Antibody substitutions against Dictyostelium Vps25

The surface this antibody Fv covers lies near the N-terminus of vacuolar protein-sorting-associated protein 25 (Vps25) from Dictyostelium discoideum. It consists mostly of helices, with adjoining loops, and mixes nonpolar, polar and charged side chains.

Target sequence: MSNQVFQFPPYYHKEPFFTIQPILNTRKKQFQMWQDLILQYCRYYKIYELDINESIKSNSVLFNNEKINRKLSREALKSIIDDIIENGFAEWVDKEKEKEKEKDKDNNNNNRVLIMWRKPDEWASLIYKWVADCGLLNTVLTVWEIQNGDDSKKQEFHQLNTTILMKSLKVLEKQSKCQTFSQDENVGVKFFSI

Starting heavy and light variable domains: VH: QVQLQESGPGLVKPSETLSLTCTVSGGSISSYYWTWIRQPPGKGLEWIGYIWYSGSTNYNPSLKSRATISVDTSKNQFSLKLSSVTAADTAVYYCARDTYYYDSSGWDDAFDIWGQGTLVTVSS VL: AIQMTQSPSSLSASVGDRVTITCRASQGIRNYLGWYQQKPGKAPKLLIYAASSLQSGVPSRFAGRGSGTDFTLTISSLQPEDFATYYCLQDYNYPWTFGQGTKVEIK

All structures and outcomes here are computed from models of the interface, not measured. Numbering runs sequentially along each chain, and antibody residues are marked heavy or light. Each variant is made from the running best, initially the starting design.

What does heavy W52Y/G106S do? The starting design has no reliable placement on the target, so neither heavy Trp52 in CDR-H2 nor heavy Gly106 in CDR-H3 has known contacts. Predicted binding stays equally poor. A smaller aromatic ring and a less flexible backbone leave the placement unresolved.

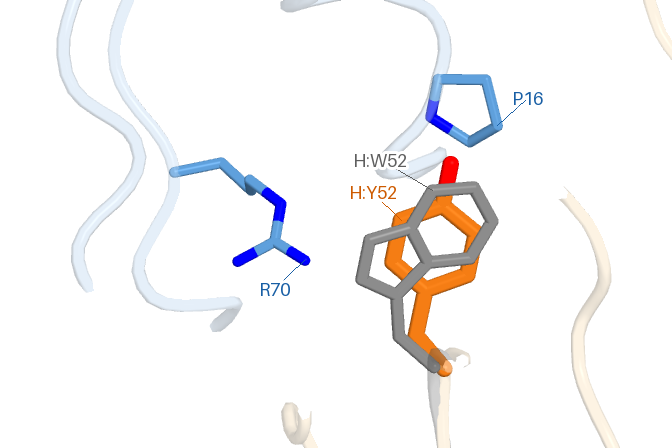
Heavy W52Y near target Pro16 and Arg70, with the old binder overlaid on the new pose, the old side chain gray, the new one orange and target residues blue. Dashes in these pictures mark polar contacts in a single prediction; the description keeps to bonds found in a majority of the models.

What if heavy W52Y comes with a different CDR-H3 substitution, as W52Y/S105T? By the model, binding is no more likely than before. Threonine adds a methyl group, but no dependable interface emerges.

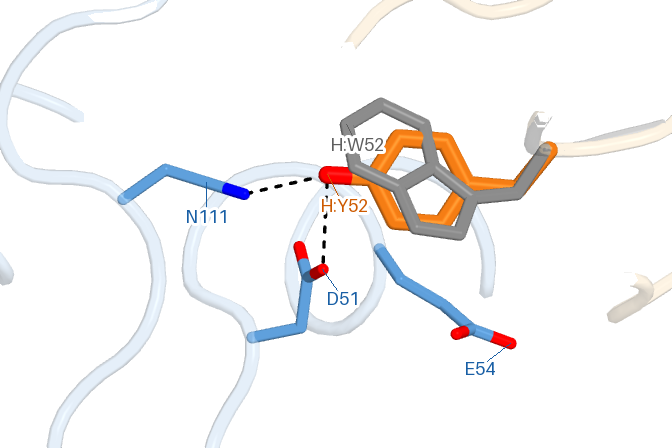
Heavy W52Y near target Asp51, Glu54 and Asn111, with the old binder overlaid on the new pose.

How does heavy W52Y/N58D, wholly within CDR-H2, fare? The prediction is just as poor. Pairing the smaller ring with a negative charge still leaves the antibody without a clear position.

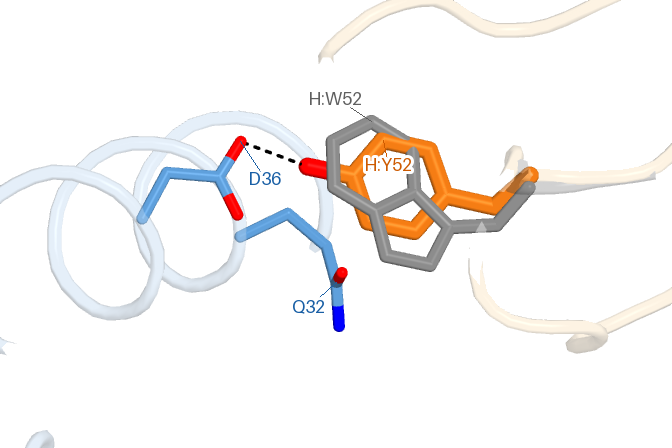
Heavy W52Y near target Gln32 and Asp36, with the old binder overlaid on the new pose.

What follows from heavy S56D, which replaces a CDR-H2 hydroxyl with a short acidic side chain? Predicted binding is unchanged and the placement uncertain, so the starting design remains the running best.

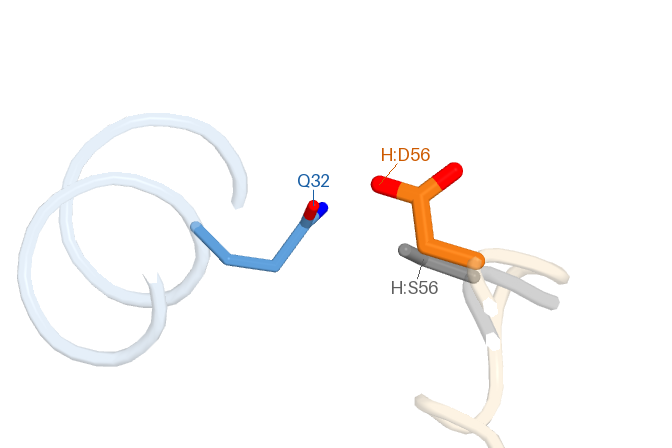
Heavy S56D with target Gln32.

What about the longer acid, heavy S56E? This substitution is predicted to boost binding and is carried forward. Glutamate's extra reach may matter, but the placement is still too doubtful for contacts to explain the gain.

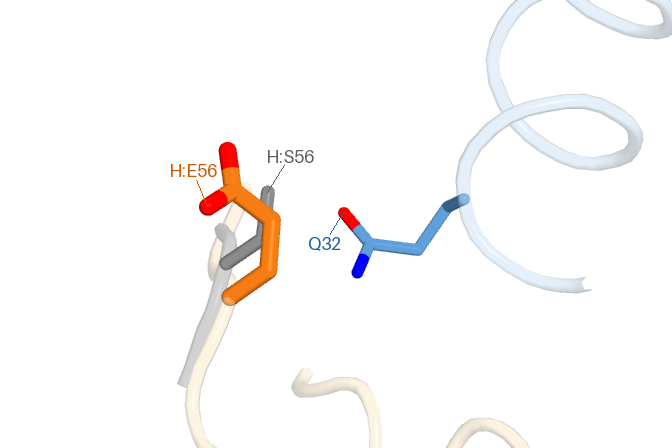
Heavy S56E with target Gln32.

What happens with heavy W52Y/E56S plus light A50D, which shrinks the ring, removes the new acid and adds one in CDR-L2? None of the old residues has assignable contacts. The variant is less likely to bind, by the model. Losing heavy Glu56 may contribute, though there is no trustworthy interface to inspect.

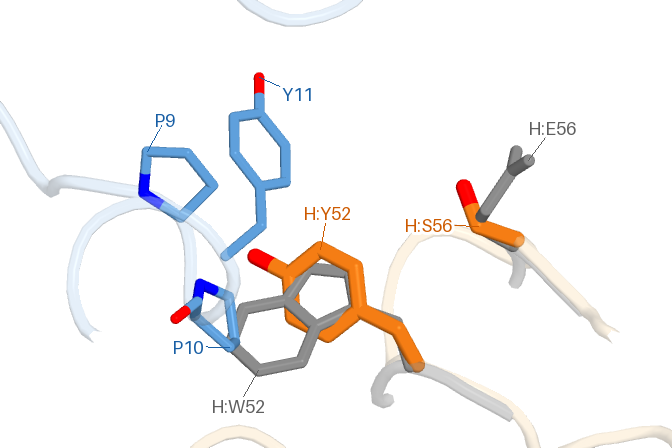
Heavy W52Y/E56S near target Pro9, Pro10 and Tyr11, with the old binder overlaid on the new pose.

How does heavy W107L in CDR-H3 compare? The tryptophan's partners are unknown at this stage. Leucine is predicted to diminish binding. Its smaller nonpolar surface could be responsible, but the unsettled placement leaves that a guess.

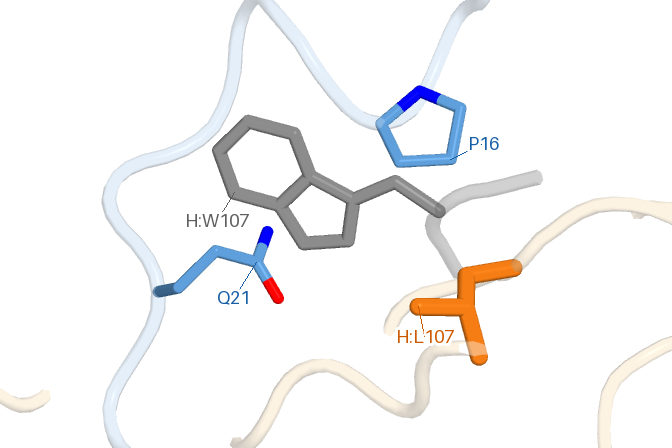
Heavy W107L near target Pro16 and Gln21, with the old binder overlaid on the new pose.

What does heavy W52Y do alone? Heavy Trp52 still has no defined partners. Modelled binding diminishes, with no reliable contacts to say why, and the running best keeps only heavy S56E.

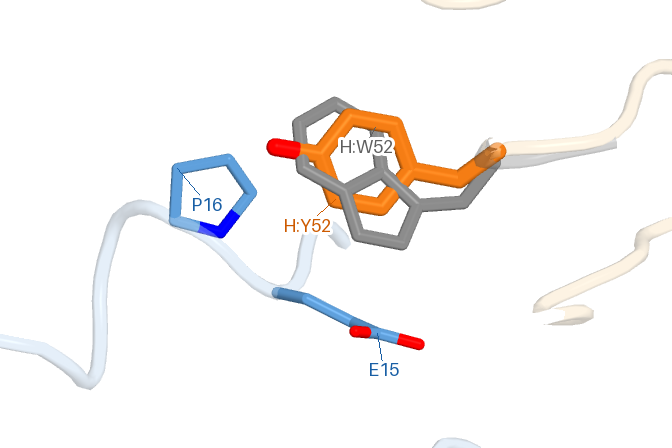
Heavy W52Y near target Glu15 and Pro16, with the old binder overlaid on the new pose.

What comes of heavy S31Y/W52Y/E56S, which adds a CDR-H1 ring to the CDR-H2 substitutions? Again, the old residues have no established contacts. By the model, this variant is far more likely to bind, and it becomes the running best.

The antibody now takes a defined position. Heavy Tyr31 rests against target Pro9, Pro10 and Tyr11 and hydrogen-bonds to Gln40. Heavy Tyr52 hydrogen-bonds to target Tyr11 and lies along Gln32, Met33 and Asp36, while heavy Ser56 touches target Gln32. Aromatic faces suit proline rings, so heavy Tyr31 plausibly supplies an anchor that serine cannot. It is not tested alone, however, and heavy Tyr52, unfavorable earlier, may be useful in this setting.

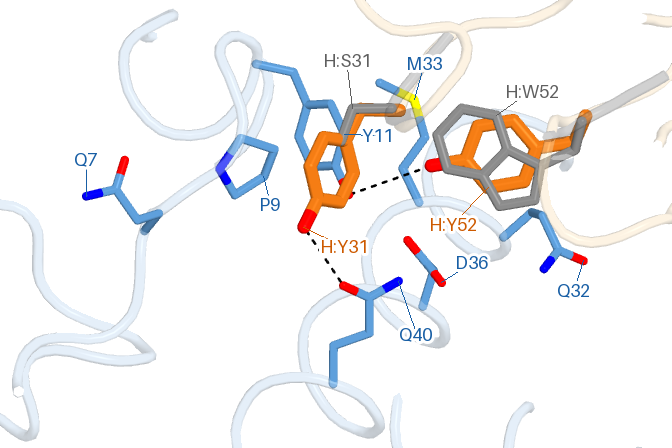
Heavy S31Y/W52Y with target Gln7, Pro9, Tyr11, Gln32, Met33, Asp36 and Gln40.

What is the effect of heavy Y31S/D108Y, which removes a ring from CDR-H1 and adds one to CDR-H3? Heavy Tyr31 contacts target Pro9, Pro10, Tyr11 and Gln40, whereas heavy Asp108 has no consistent partner. The pair is predicted to diminish binding greatly. The defined placement disappears, probably because serine cannot cover the proline patch.

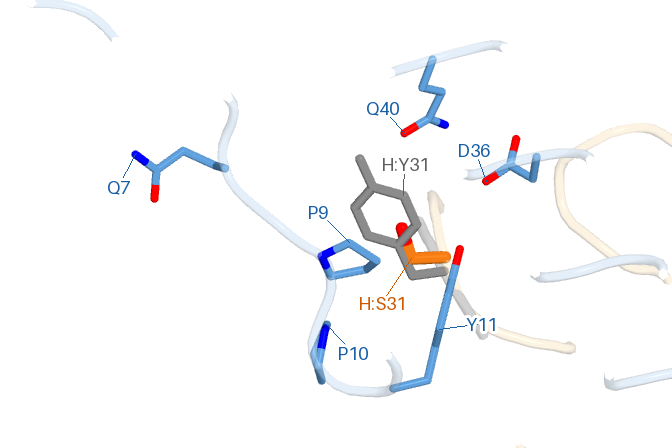
Heavy Y31S with target Gln7, Pro9, Pro10, Tyr11, Asp36 and Gln40.

How does heavy Y31S/T35S with light G34A fare? Besides the same tyrosine, it replaces CDR-H1 and CDR-L1 residues that make no lasting target contact. Binding becomes far less likely, by the model, and the placement is lost again. The smaller substitutions might affect loop support, but their share is unknown.

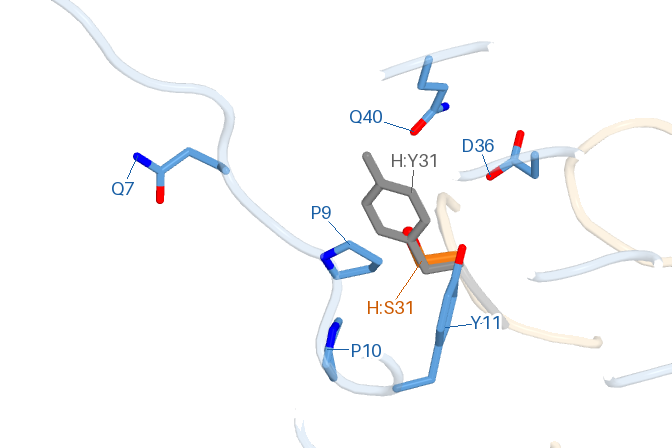
Heavy Y31S beside target Gln7, Pro9, Pro10, Tyr11, Asp36 and Gln40.

And heavy Y31S with light A50K, which puts a positive charge where alanine has no regular target contact? Predicted binding diminishes sharply, and no clear interface remains. The variants sharing heavy Y31S all suffer alike, which points to the ring's importance without isolating it. The running best retains heavy Tyr31.

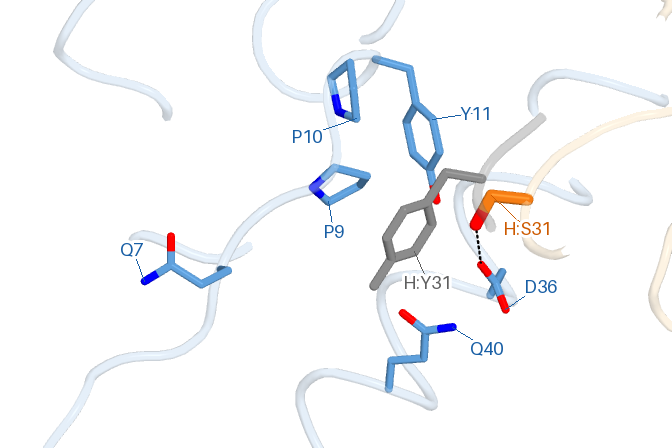
Heavy Y31S shown with target Gln7, Pro9, Pro10, Tyr11, Asp36 and Gln40.

What does heavy N58D/T99Y/Y102K do across CDR-H2 and CDR-H3? Heavy Asn58 and Thr99 have no stable partners, while heavy Tyr102 lies against target Pro16. The combination is predicted to boost binding and is carried forward. Heavy Asp58 forms a salt bridge with target Lys28, heavy Tyr99 grazes target Lys14, and heavy Lys102 keeps the proline contact. Better charge pairing is a reasonable explanation, though credit cannot be divided. Heavy N58D brings no gain in its earlier combination, so it may need an already positioned antibody.

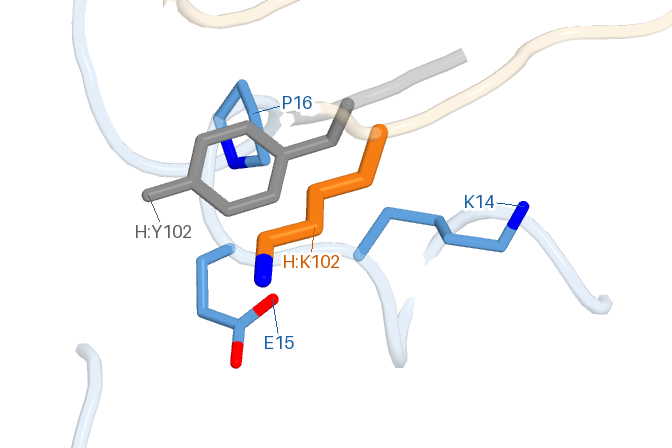
Heavy Y102K with target Lys14, Glu15 and Pro16.

What results from heavy S56E/S105H? Heavy Ser56 touches target Gln32, and heavy Ser105 has no persistent contact. The model makes this variant less likely to bind, so both serines stay. Heavy Glu56 adds a hydrogen bond to target Gln32, while heavy His105 finds no steady partner. Elsewhere, heavy Tyr31 gains packing against target Gln40, heavy Tyr52 a hydrogen bond to target Asp36, and heavy Lys102 contact with target Glu15. These gains do not explain the loss. Since heavy S56E helps earlier, either its effect depends on context or the histidine carries a cost.

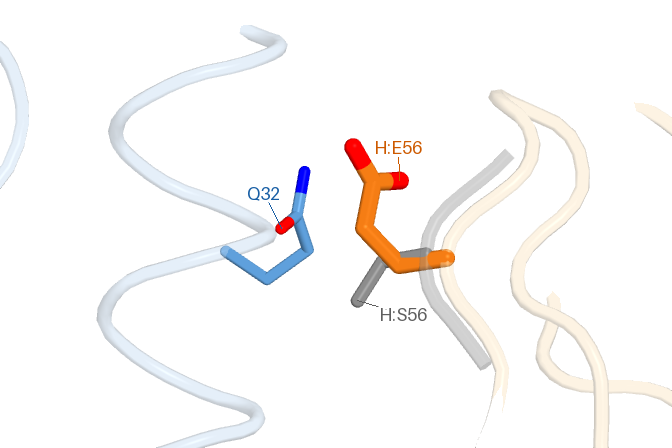
Heavy S56E beside target Gln32.

How does heavy Y31W/S104P compare? In the running best, heavy Tyr31 covers target Pro9, Pro10 and Tyr11, and heavy Ser104 in CDR-H3 has no consistent partner. The pair is predicted to boost binding and is kept. Heavy Trp31 preserves those contacts and also reaches target Phe6, Asp36, Leu37 and Gln40, suggesting that its larger ring system fills the patch better. Heavy Pro104 makes no steady contact but may stiffen its loop, so either substitution could contribute.

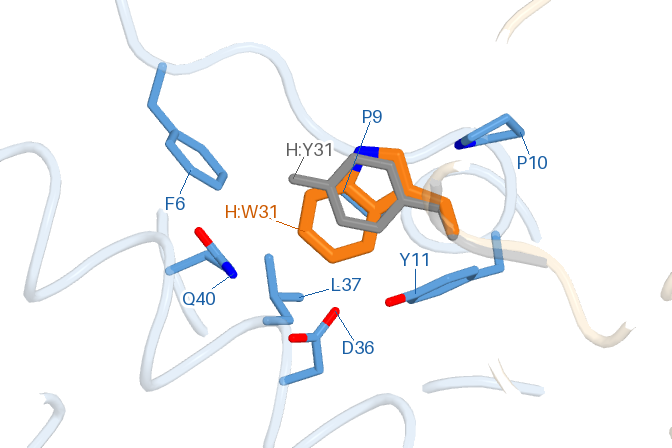
Heavy Y31W with target Phe6, Pro9, Pro10, Tyr11, Asp36, Leu37 and Gln40.

The overall best design carries heavy S31W/W52Y/N58D/T99Y/Y102K/S104P and an unchanged light chain. By the model, it is far more likely to bind than the start, although its interface is predicted with only moderate confidence.

Its sequence: VH: QVQLQESGPGLVKPSETLSLTCTVSGGSISWYYWTWIRQPPGKGLEWIGYIYYSGSTDYNPSLKSRATISVDTSKNQFSLKLSSVTAADTAVYYCARDYYYKDPSGWDDAFDIWGQGTLVTVSS VL: AIQMTQSPSSLSASVGDRVTITCRASQGIRNYLGWYQQKPGKAPKLLIYAASSLQSGVPSRFAGRGSGTDFTLTISSLQPEDFATYYCLQDYNYPWTFGQGTKVEIK

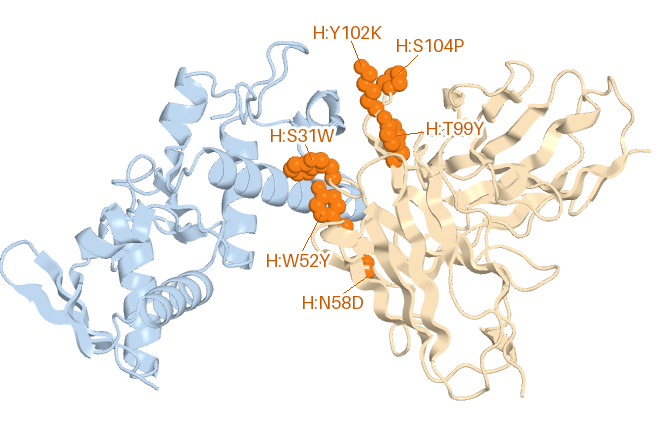
The whole final complex, with the target pale blue, the binder pale orange and side chains that differ from the start as orange spheres.

The predictions favor an aromatic core. Heavy position 31 suits a large ring over target Pro9, Pro10 and Tyr11, with tryptophan in the best design. Heavy Tyr52 hydrogen-bonds to target Tyr11 and Asp36, heavy Tyr53 also bonds to that aspartate, and heavy Tyr33 meets target Lys29 and Met33. Heavy Tyr100 and Trp107 cover the region around target Pro16 and Phe17. Light Arg30, Tyr32 and Tyr92 gather around target Ile23, and light Tyr94 touches target Asn25.

Around that core, the predictions favor complementary charges and polar groups: heavy Asp58 against target Lys28, heavy Asp98 and Asp109 against target Lys29, heavy Lys102 against target Glu15, and heavy Tyr99 hydrogen-bonding to target Lys14. They argue against serine at heavy position 31, against heavy S56E/S105H once the interface is established and, on less certain structural grounds, against leucine at heavy position 107.